A surface rich in arginine and lysine, mixed with tyrosines and small polar residues, poses a chemical problem: a binder must repay the cost of stripping water from charged and hydrogen-bonding groups while also fitting around aromatic rings. Here that surface lies on the strands and loops of the Type IV secretion protein Rhs from Bacteroidales, and the binder is an antibody Fv. All structures and outcomes described here are computed predictions, not measurements.

Target sequence: MKRLLVAAILAMLSASLSQAQTITDSGYRTVGYISSDGTIQDSGYATIGHIRSDGTIQDRNYKTIGRLKSNGTVQDSGYRTAGHIRKDGTVLDSSYRTIGHVKEDGSVLDSSYRTIGHAKGIPLQWAALYFFFKL

Starting Fv: VH: QVQLQQSGPRLVRPSQTLSLTCAISGDSITSDFVLWSWIRQSPSRGLEWLGRTFYKSRWNNDYAVSVKSRITVNPDTSRNQFTLQLNSVTPEDTALYYCARKIDTDELDAFDYWGQGTLVTVSS VL: QSALTQPASVSGSPGQSITISCTGTSSKVLLGEDVSWYQQHPDKAPKVLLYDVSKRPSGVSSRFSGSKSGNTASLTISGLQAEDQADYHCSSLDRGNFWVFGGGTKLTVL

Here is the predicted structure of the unmutated complex.
Amino acid sequence: MKRLLVAAILAMLSASLSQAQTITDSGYRTVGYISSDGTIQDSGYATIGHIRSDGTIQDRNYKTIGRLKSNGTVQDSGYRTAGHIRKDGTVLDSSYRTIGHVKEDGSVLDSSYRTIGHAKGIPLQWAALYFFFKL
Amino acid sequence: QVQLQQSGPRLVRPSQTLSLTCAISGDSITSDFVLWSWIRQSPSRGLEWLGRTFYKSRWNNDYAVSVKSRITVNPDTSRNQFTLQLNSVTPEDTALYYCARKIDTDELDAFDYWGQGTLVTVSS
Amino acid sequence: QSALTQPASVSGSPGQSITISCTGTSSKVLLGEDVSWYQQHPDKAPKVLLYDVSKRPSGVSSRFSGSKSGNTASLTISGLQAEDQADYHCSSLDRGNFWVFGGGTKLTVL
Repeated sequence: MKRLLVAAILAMLSASLSQAQTITDSGYRTVGYISSDGTIQDSGYATIGHIRSDGTIQDRNYKTIGRLKSNGTVQDSGYRTAGHIRKDGTVLDSSYRTIGHVKEDGSVLDSSYRTIGHAKGIPLQWAALYFFFKL
Repeated sequence: QVQLQQSGPRLVRPSQTLSLTCAISGDSITSDFVLWSWIRQSPSRGLEWLGRTFYKSRWNNDYAVSVKSRITVNPDTSRNQFTLQLNSVTPEDTALYYCARKIDTDELDAFDYWGQGTLVTVSS
Repeated sequence: QSALTQPASVSGSPGQSITISCTGTSSKVLLGEDVSWYQQHPDKAPKVLLYDVSKRPSGVSSRFSGSKSGNTASLTISGLQAEDQADYHCSSLDRGNFWVFGGGTKLTVL
């Protein structure tokens, strides 16, 4: 009795901790997944990178390849600005030119407002990192 | 307590190389999240960022476009110091030169410690 | 021509509030949250007052506050004191790896 209840609770906690959200192209074809812990997978579930809660961006081997600063600046591993992510979802390159947008509904748009993908249920900044900063 | 102490000649002739040294106490030149910088100040251009050196897996440099062809910033780990070399100087390079520590974290993103400044005159 | 435009001078009386602006030019648009402010007294190195638009380092008085609206950042000094008489410089990232400074503003306390 108690062992079955504990197992069910642990299974529910494990499922909750491993929840992944789907990333698609403009045609809603799956191109990858991002889990709630920041793990990034390709469409075959192979891990390709990580976004840490402190903004550290890592490759599949946990080597730091960049960071997202709390001010929205995206840096490479050499403290060089790769771009910016505004709170409103506007994405800028290192020269402050608009390169795209991430909307609250998960739509991802290029600089001409054409849909290039979808990231519903994924934090706005994580979607921007995936689509515009080569994770 | 971090302190940056500058040294070097205050008079340089046109076409020669300006060379300054910044000695660091209270921090390591290889510290993470730290970028060792040179900034100059003149009446005509105000504050002007020149370049930096920093350690991340290896030594790295970045230079301002305006001086990139003439500048070198060299670390010296054994002496815990870094140098500025600016080649082919003209009177337009007359300025008050500062070394500065740049911290690049969420808790501080600024030039937080500066050297005392060295007024370098380029005179023919 | 500076990439960041500041007024050449501002003045105020003790106890008043003043604001110093920093506006991007057409060649440098001030769009990010990477704006910093430095205070410089005569014959002294600059001292950081604010970073990331409005954040104060430890030990900086709460009389100094910052904001940004569109292409203009502002430094506000409340409860003006005689020792606030100094030059004030804004700074922002330019083309990734380096910083640009405004031309500076001389604050006179009357």

The prefixes H: and L: mark the antibody's heavy and light chains, and unprefixed positions belong to the target. Numbering is sequential along each chain. Each step modifies the baseline, the best design so far.

Step 1 substitutes L:Leu93 to Tyr in CDR-L3, where leucine only grazes Thr81, His84 and Tyr96. The prediction: a better binder. Tyrosine rests against Thr81 and hydrogen-bonds to its backbone, while nearby L:Arg95 gains a bond to Ser94. A longer side chain with a polar tip probably turns a loose approach into a defined contact. This variant becomes the baseline.

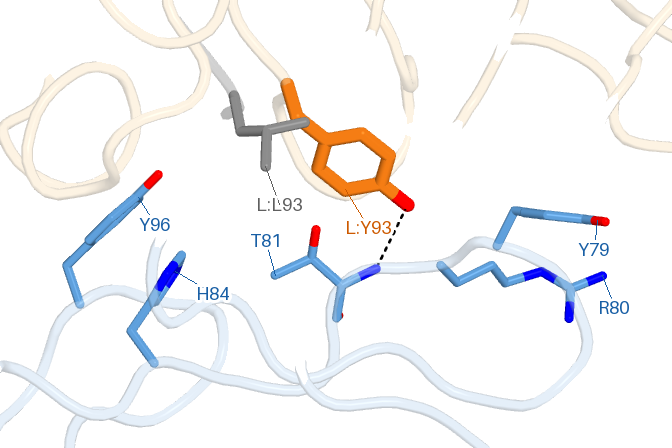
L:Leu93 to Tyr, with the old side chain gray, the new one orange, and target residues including Thr81, His84 and Tyr96 blue. Dashes in these pictures mark polar contacts in a single prediction; only those that persist from model to model count as bonds in the text.

Step 2 combines H:Asp104 to Leu with L:Asp52 to His. In CDR-H3, H:Asp104 forms salt bridges with Arg67 and Lys69, hydrogen-bonds to Gln75 and lies against Tyr79. In CDR-L2, L:Asp52 bonds to Asn71. Against the target, this form is predicted to perform far worse than the baseline. No reliable bound structure emerges. Leucine cannot compensate the target's positive charges, a plausible cause, though the histidine may contribute.

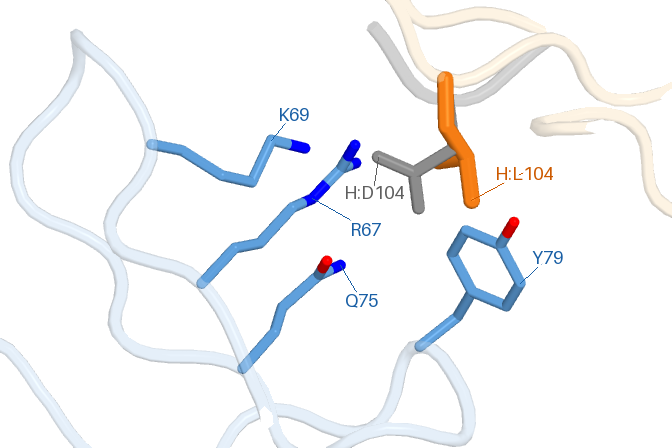
H:Asp104 to Leu, overlaid on the earlier pose with Arg67, Lys69, Gln75 and Tyr79.

Step 3 pairs H:Leu35 to Ile in CDR-H1 with H:Asp106 to Ile in CDR-H3. The leucine touches Tyr79, and the aspartate hydrogen-bonds to the side chain and backbone of Ser70. What the pair produces is much weaker predicted binding. H:Ile35 still meets Tyr79, but H:Ile106 makes no lasting contact. Losing the Ser70 bonds is the likelier explanation, although H:Phe33 also stops packing against Tyr79.

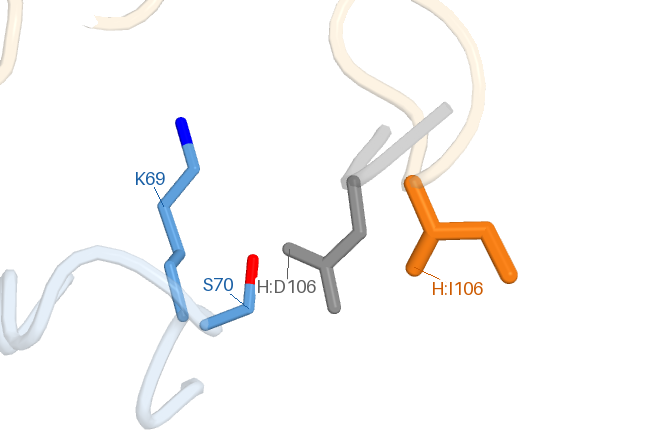
H:Asp106 to Ile, with Lys69 and Ser70.

Step 4 makes H:Asp109 to Glu in CDR-H3 and L:Asp34 to Ile in CDR-L1. The first aspartate pairs with Lys69, while the second only brushes Asn71 and Tyr96. If we introduce both, we see tighter modelled binding. Glutamate keeps the salt bridge, isoleucine settles against Asn71 and His84, and neighbouring L:Glu33 now reaches His84, Leu92 and the charge of Arg86. Trading an underused charge for packing may help, but neither substitution is tested alone. Both join the baseline.

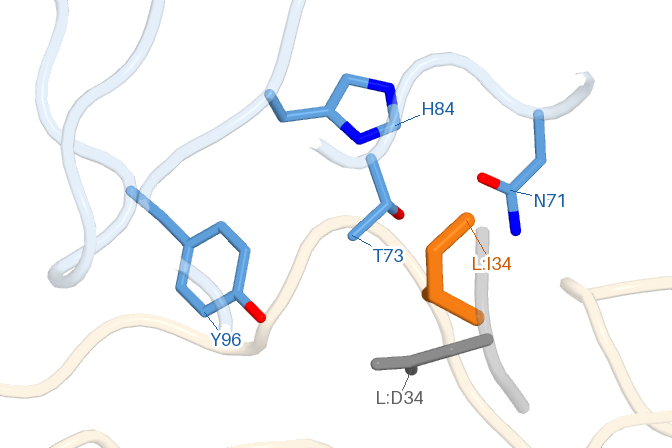
L:Asp34 to Ile, with Asn71, Thr73, His84 and Tyr96.

Step 5 tries H:Lys56 to Arg in CDR-H2 with L:Tyr93 to Leu. The lysine bonds to the Ser77 backbone and touches Tyr79, and the tyrosine rests on Thr81. In the calculation, the pair appears to compromise binding severely. Arginine keeps the lysine's contacts and adds a hydrogen bond to Tyr79, but leucine scarcely reaches Thr81, and L:Glu33 slips off His84, Leu92 and Tyr96. The light-chain losses may outweigh the added bond.

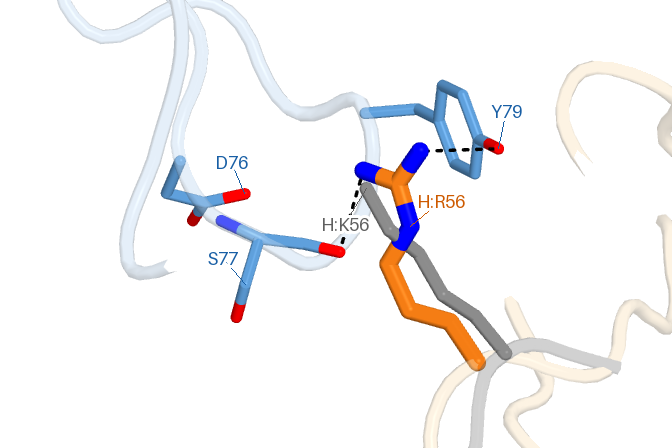
H:Lys56 to Arg, with Asp76, Ser77 and Tyr79.

Step 6 substitutes H:Thr105 to Ile, at a CDR-H3 position that lightly touches Arg67 and Lys69. The prediction: a worse binder. Isoleucine only skims Arg67, while adjacent H:Asp106 loses its bond to the Ser70 backbone and L:Glu33 leaves His84. The effect may therefore be indirect, acting through how the loops sit.

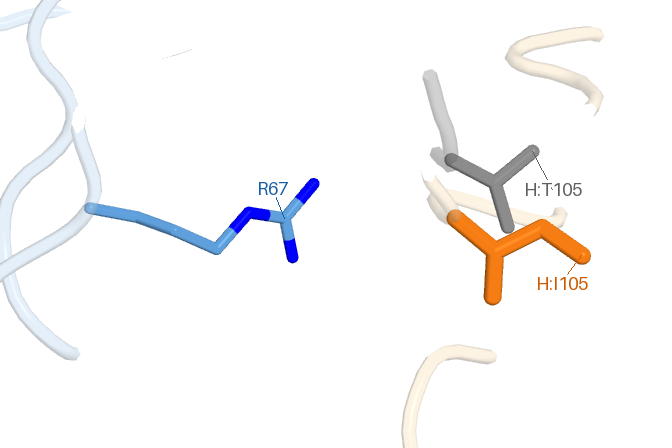
H:Thr105 to Ile, with Arg67.

Step 7 combines H:Asp104 to Phe with H:Thr105 to Glu, replacing the aspartate that bridges Arg67 and Lys69 and its loosely engaged neighbour. This form is computed to perform far worse than the baseline. It cannot be placed on the target with confidence, which suggests that an acid next door does not stand in for H:Asp104, at least beside a bulky ring.

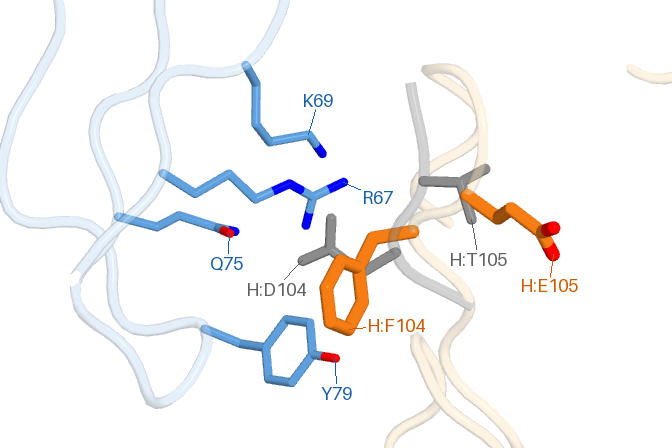
H:Asp104 to Phe and H:Thr105 to Glu, overlaid on the earlier pose with Arg67, Lys69, Gln75 and Tyr79.

Step 8 pairs H:Leu35 to Ala with H:Arg52 to Lys. The leucine contacts Tyr79, and the CDR-H2 arginine bonds to the Gly78 backbone, close to the like charge of Arg80. What these substitutions produce is much weaker predicted binding. The bound arrangement is uncertain, but both side chains are shorter and may fall short of their partners, while lysine retains the positive charge.

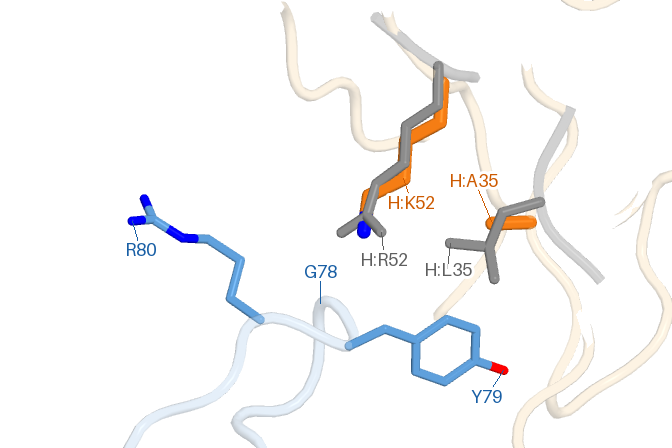
H:Arg52 to Lys and H:Leu35 to Ala, with Gly78, Tyr79 and Arg80.

Step 9 revisits H:Thr105 to Ile, now with L:Asp94 to His in CDR-L3. The threonine grazes Arg67 and Lys69, and the aspartate has no stable target contact. If we introduce both, we can expect tighter binding. Neither new side chain engages the target firmly, but the H:Asp106 backbone gains a bond to Lys69, and H:Glu107 meets Asn71. Since the isoleucine alone is unfavourable, the histidine makes the difference in this pairing, though its contacts do not explain how. Both are carried forward.

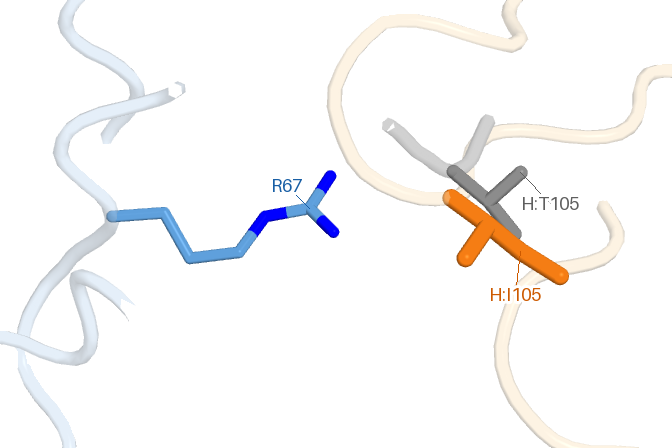
H:Thr105 to Ile, shown beside Arg67.

Step 10 makes H:Leu35 to Trp and L:Arg95 to Ile. The leucine lies against Tyr79, and the CDR-L3 arginine hydrogen-bonds to Ser94 and Ser95. According to the model, the pair appears to compromise binding badly. No dependable complex results. Tryptophan may crowd Tyr79, and isoleucine's side chain cannot bond to the serines, so either could be responsible.

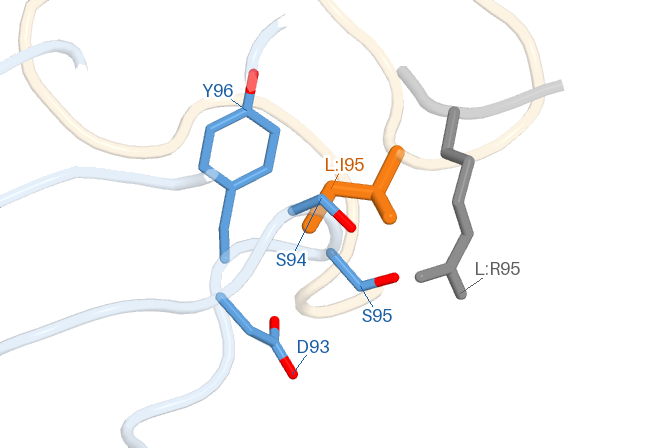
L:Arg95 to Ile, overlaid on the earlier pose with Asp93, Ser94, Ser95 and Tyr96.

Step 11 substitutes L:Lys28 to Tyr in CDR-L1, where lysine just reaches Arg97. The prediction: a much worse binder. The ring only skirts Ser95, Tyr96 and Arg97. Meanwhile, the L:Ser27 backbone loses its bond to Arg97, and the CDR-H3 contacts gained in step 9 disappear. Accommodating a ring at this edge may shift the whole Fv.

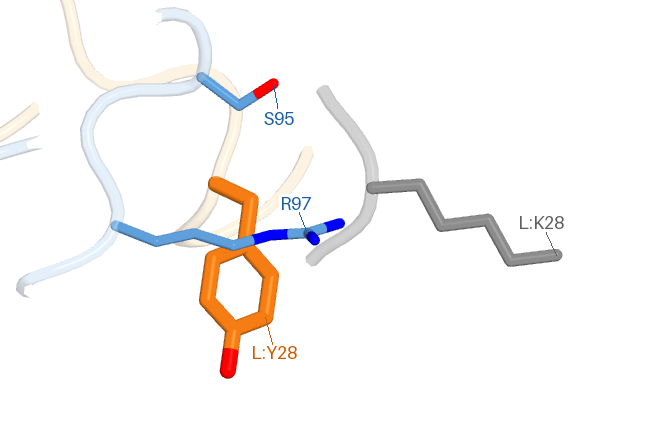
L:Lys28 to Tyr, with the earlier binder overlaid on the new pose beside Ser95 and Arg97.

Step 12 combines H:Leu35 to Thr with L:Glu33 to Tyr. The leucine touches Tyr79, while the glutamate pairs with Arg86 and lies along His84, Leu92 and Tyr96. This form is predicted to perform far worse than the baseline. Its contacts cannot be reliably assigned. Losing the salt bridge is a plausible cause, as is offering Tyr79 a smaller, more polar neighbour.

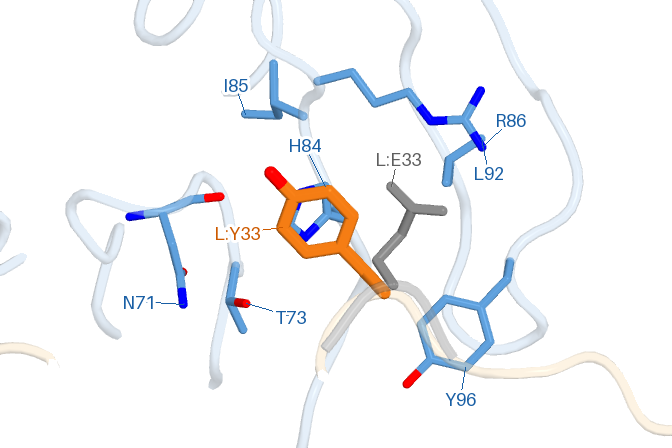
L:Glu33 to Tyr, overlaid on the earlier pose with His84, Arg86, Leu92 and Tyr96.

Step 13 restores starting residues through L:Ile34 to Asp and L:Tyr93 to Leu. The isoleucine contacts Asn71 and His84. The tyrosine lies against Arg80 and Thr81, its backbone bonded to Tyr96. What the reversal produces is much weaker computed binding. Aspartate bonds to Tyr96, but leucine makes only glancing contacts, and the CDR-H3 gains of step 9 vanish. The new polar contact apparently cannot repay the lost packing.

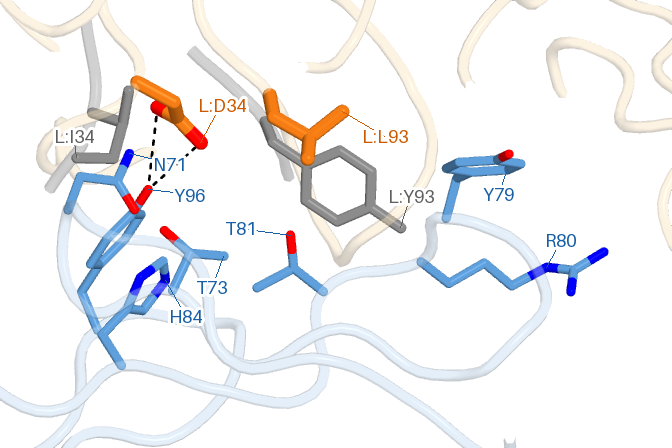
L:Tyr93 to Leu and L:Ile34 to Asp, with Asn71, Arg80, Thr81, His84 and Tyr96.

Step 14 tests L:Tyr93 to Leu alone, replacing the ring that meets Arg80 and Thr81. If we introduce it, we see looser predicted binding. The backbone bond to Tyr96 survives, but the ring's packing goes, and L:Ile34 loses Asn71 and His84. Tyrosine thus seems to help seat neighbouring residues. The penalty is smaller than in step 13, suggesting that isoleucine at L:34 has its own advantage over aspartate.

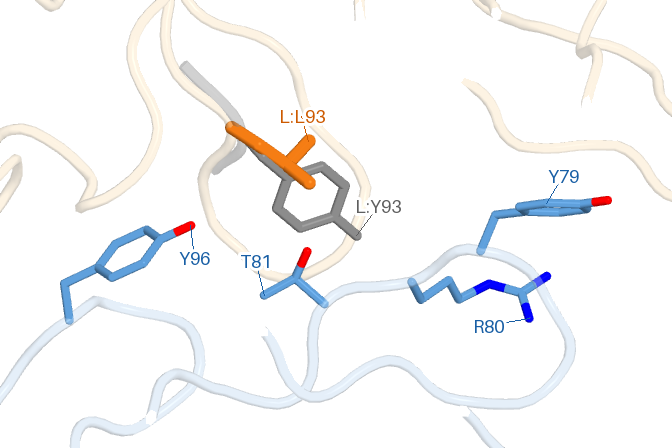
L:Tyr93 to Leu, with Tyr79, Arg80, Thr81 and Tyr96.

The best design is the baseline from step 9, which has a confidently modelled interface and is predicted to bind far better than the start. It carries H:Thr105 to Ile, H:Asp109 to Glu, L:Asp34 to Ile, L:Leu93 to Tyr and L:Asp94 to His.

Final Fv: VH: QVQLQQSGPRLVRPSQTLSLTCAISGDSITSDFVLWSWIRQSPSRGLEWLGRTFYKSRWNNDYAVSVKSRITVNPDTSRNQFTLQLNSVTPEDTALYYCARKIDIDELEAFDYWGQGTLVTVSS VL: QSALTQPASVSGSPGQSITISCTGTSSKVLLGEIVSWYQQHPDKAPKVLLYDVSKRPSGVSSRFSGSKSGNTASLTISGLQAEDQADYHCSSYHRGNFWVFGGGTKLTVL

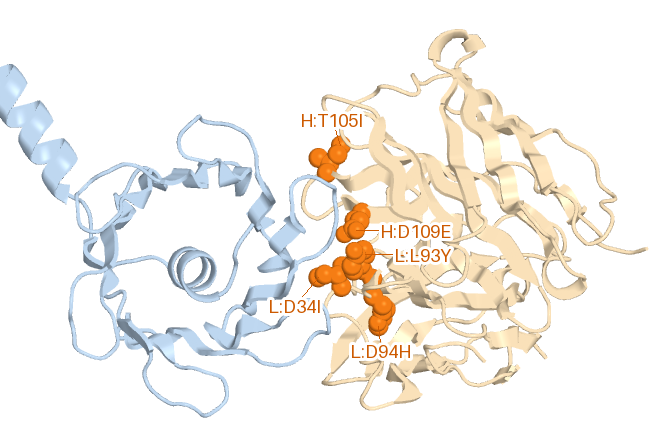
The final complex, with the target pale blue, the binder pale orange, and side chains that differ from the start as orange spheres.

For this target, the predictions favour precisely placed acids: H:Asp104 at Arg67 and Lys69, an acid at H:109 beside Lys69, H:Asp106 at Ser70, and L:Glu33 at Arg86. They favour tyrosine at L:93 against Arg80 and Thr81, and a hydrophobic side chain at L:34 against Asn71 and His84. They also support keeping H:Leu35 and H:Arg52 around Gly78 and Tyr79, and L:Arg95 at Ser94 and Ser95. Most of these preferences rest on paired substitutions, so individual contributions remain uncertain. The changes to avoid are replacing well-engaged acids with hydrophobic or aromatic residues, placing tyrosine at L:28, and introducing H:Ile105 without L:His94.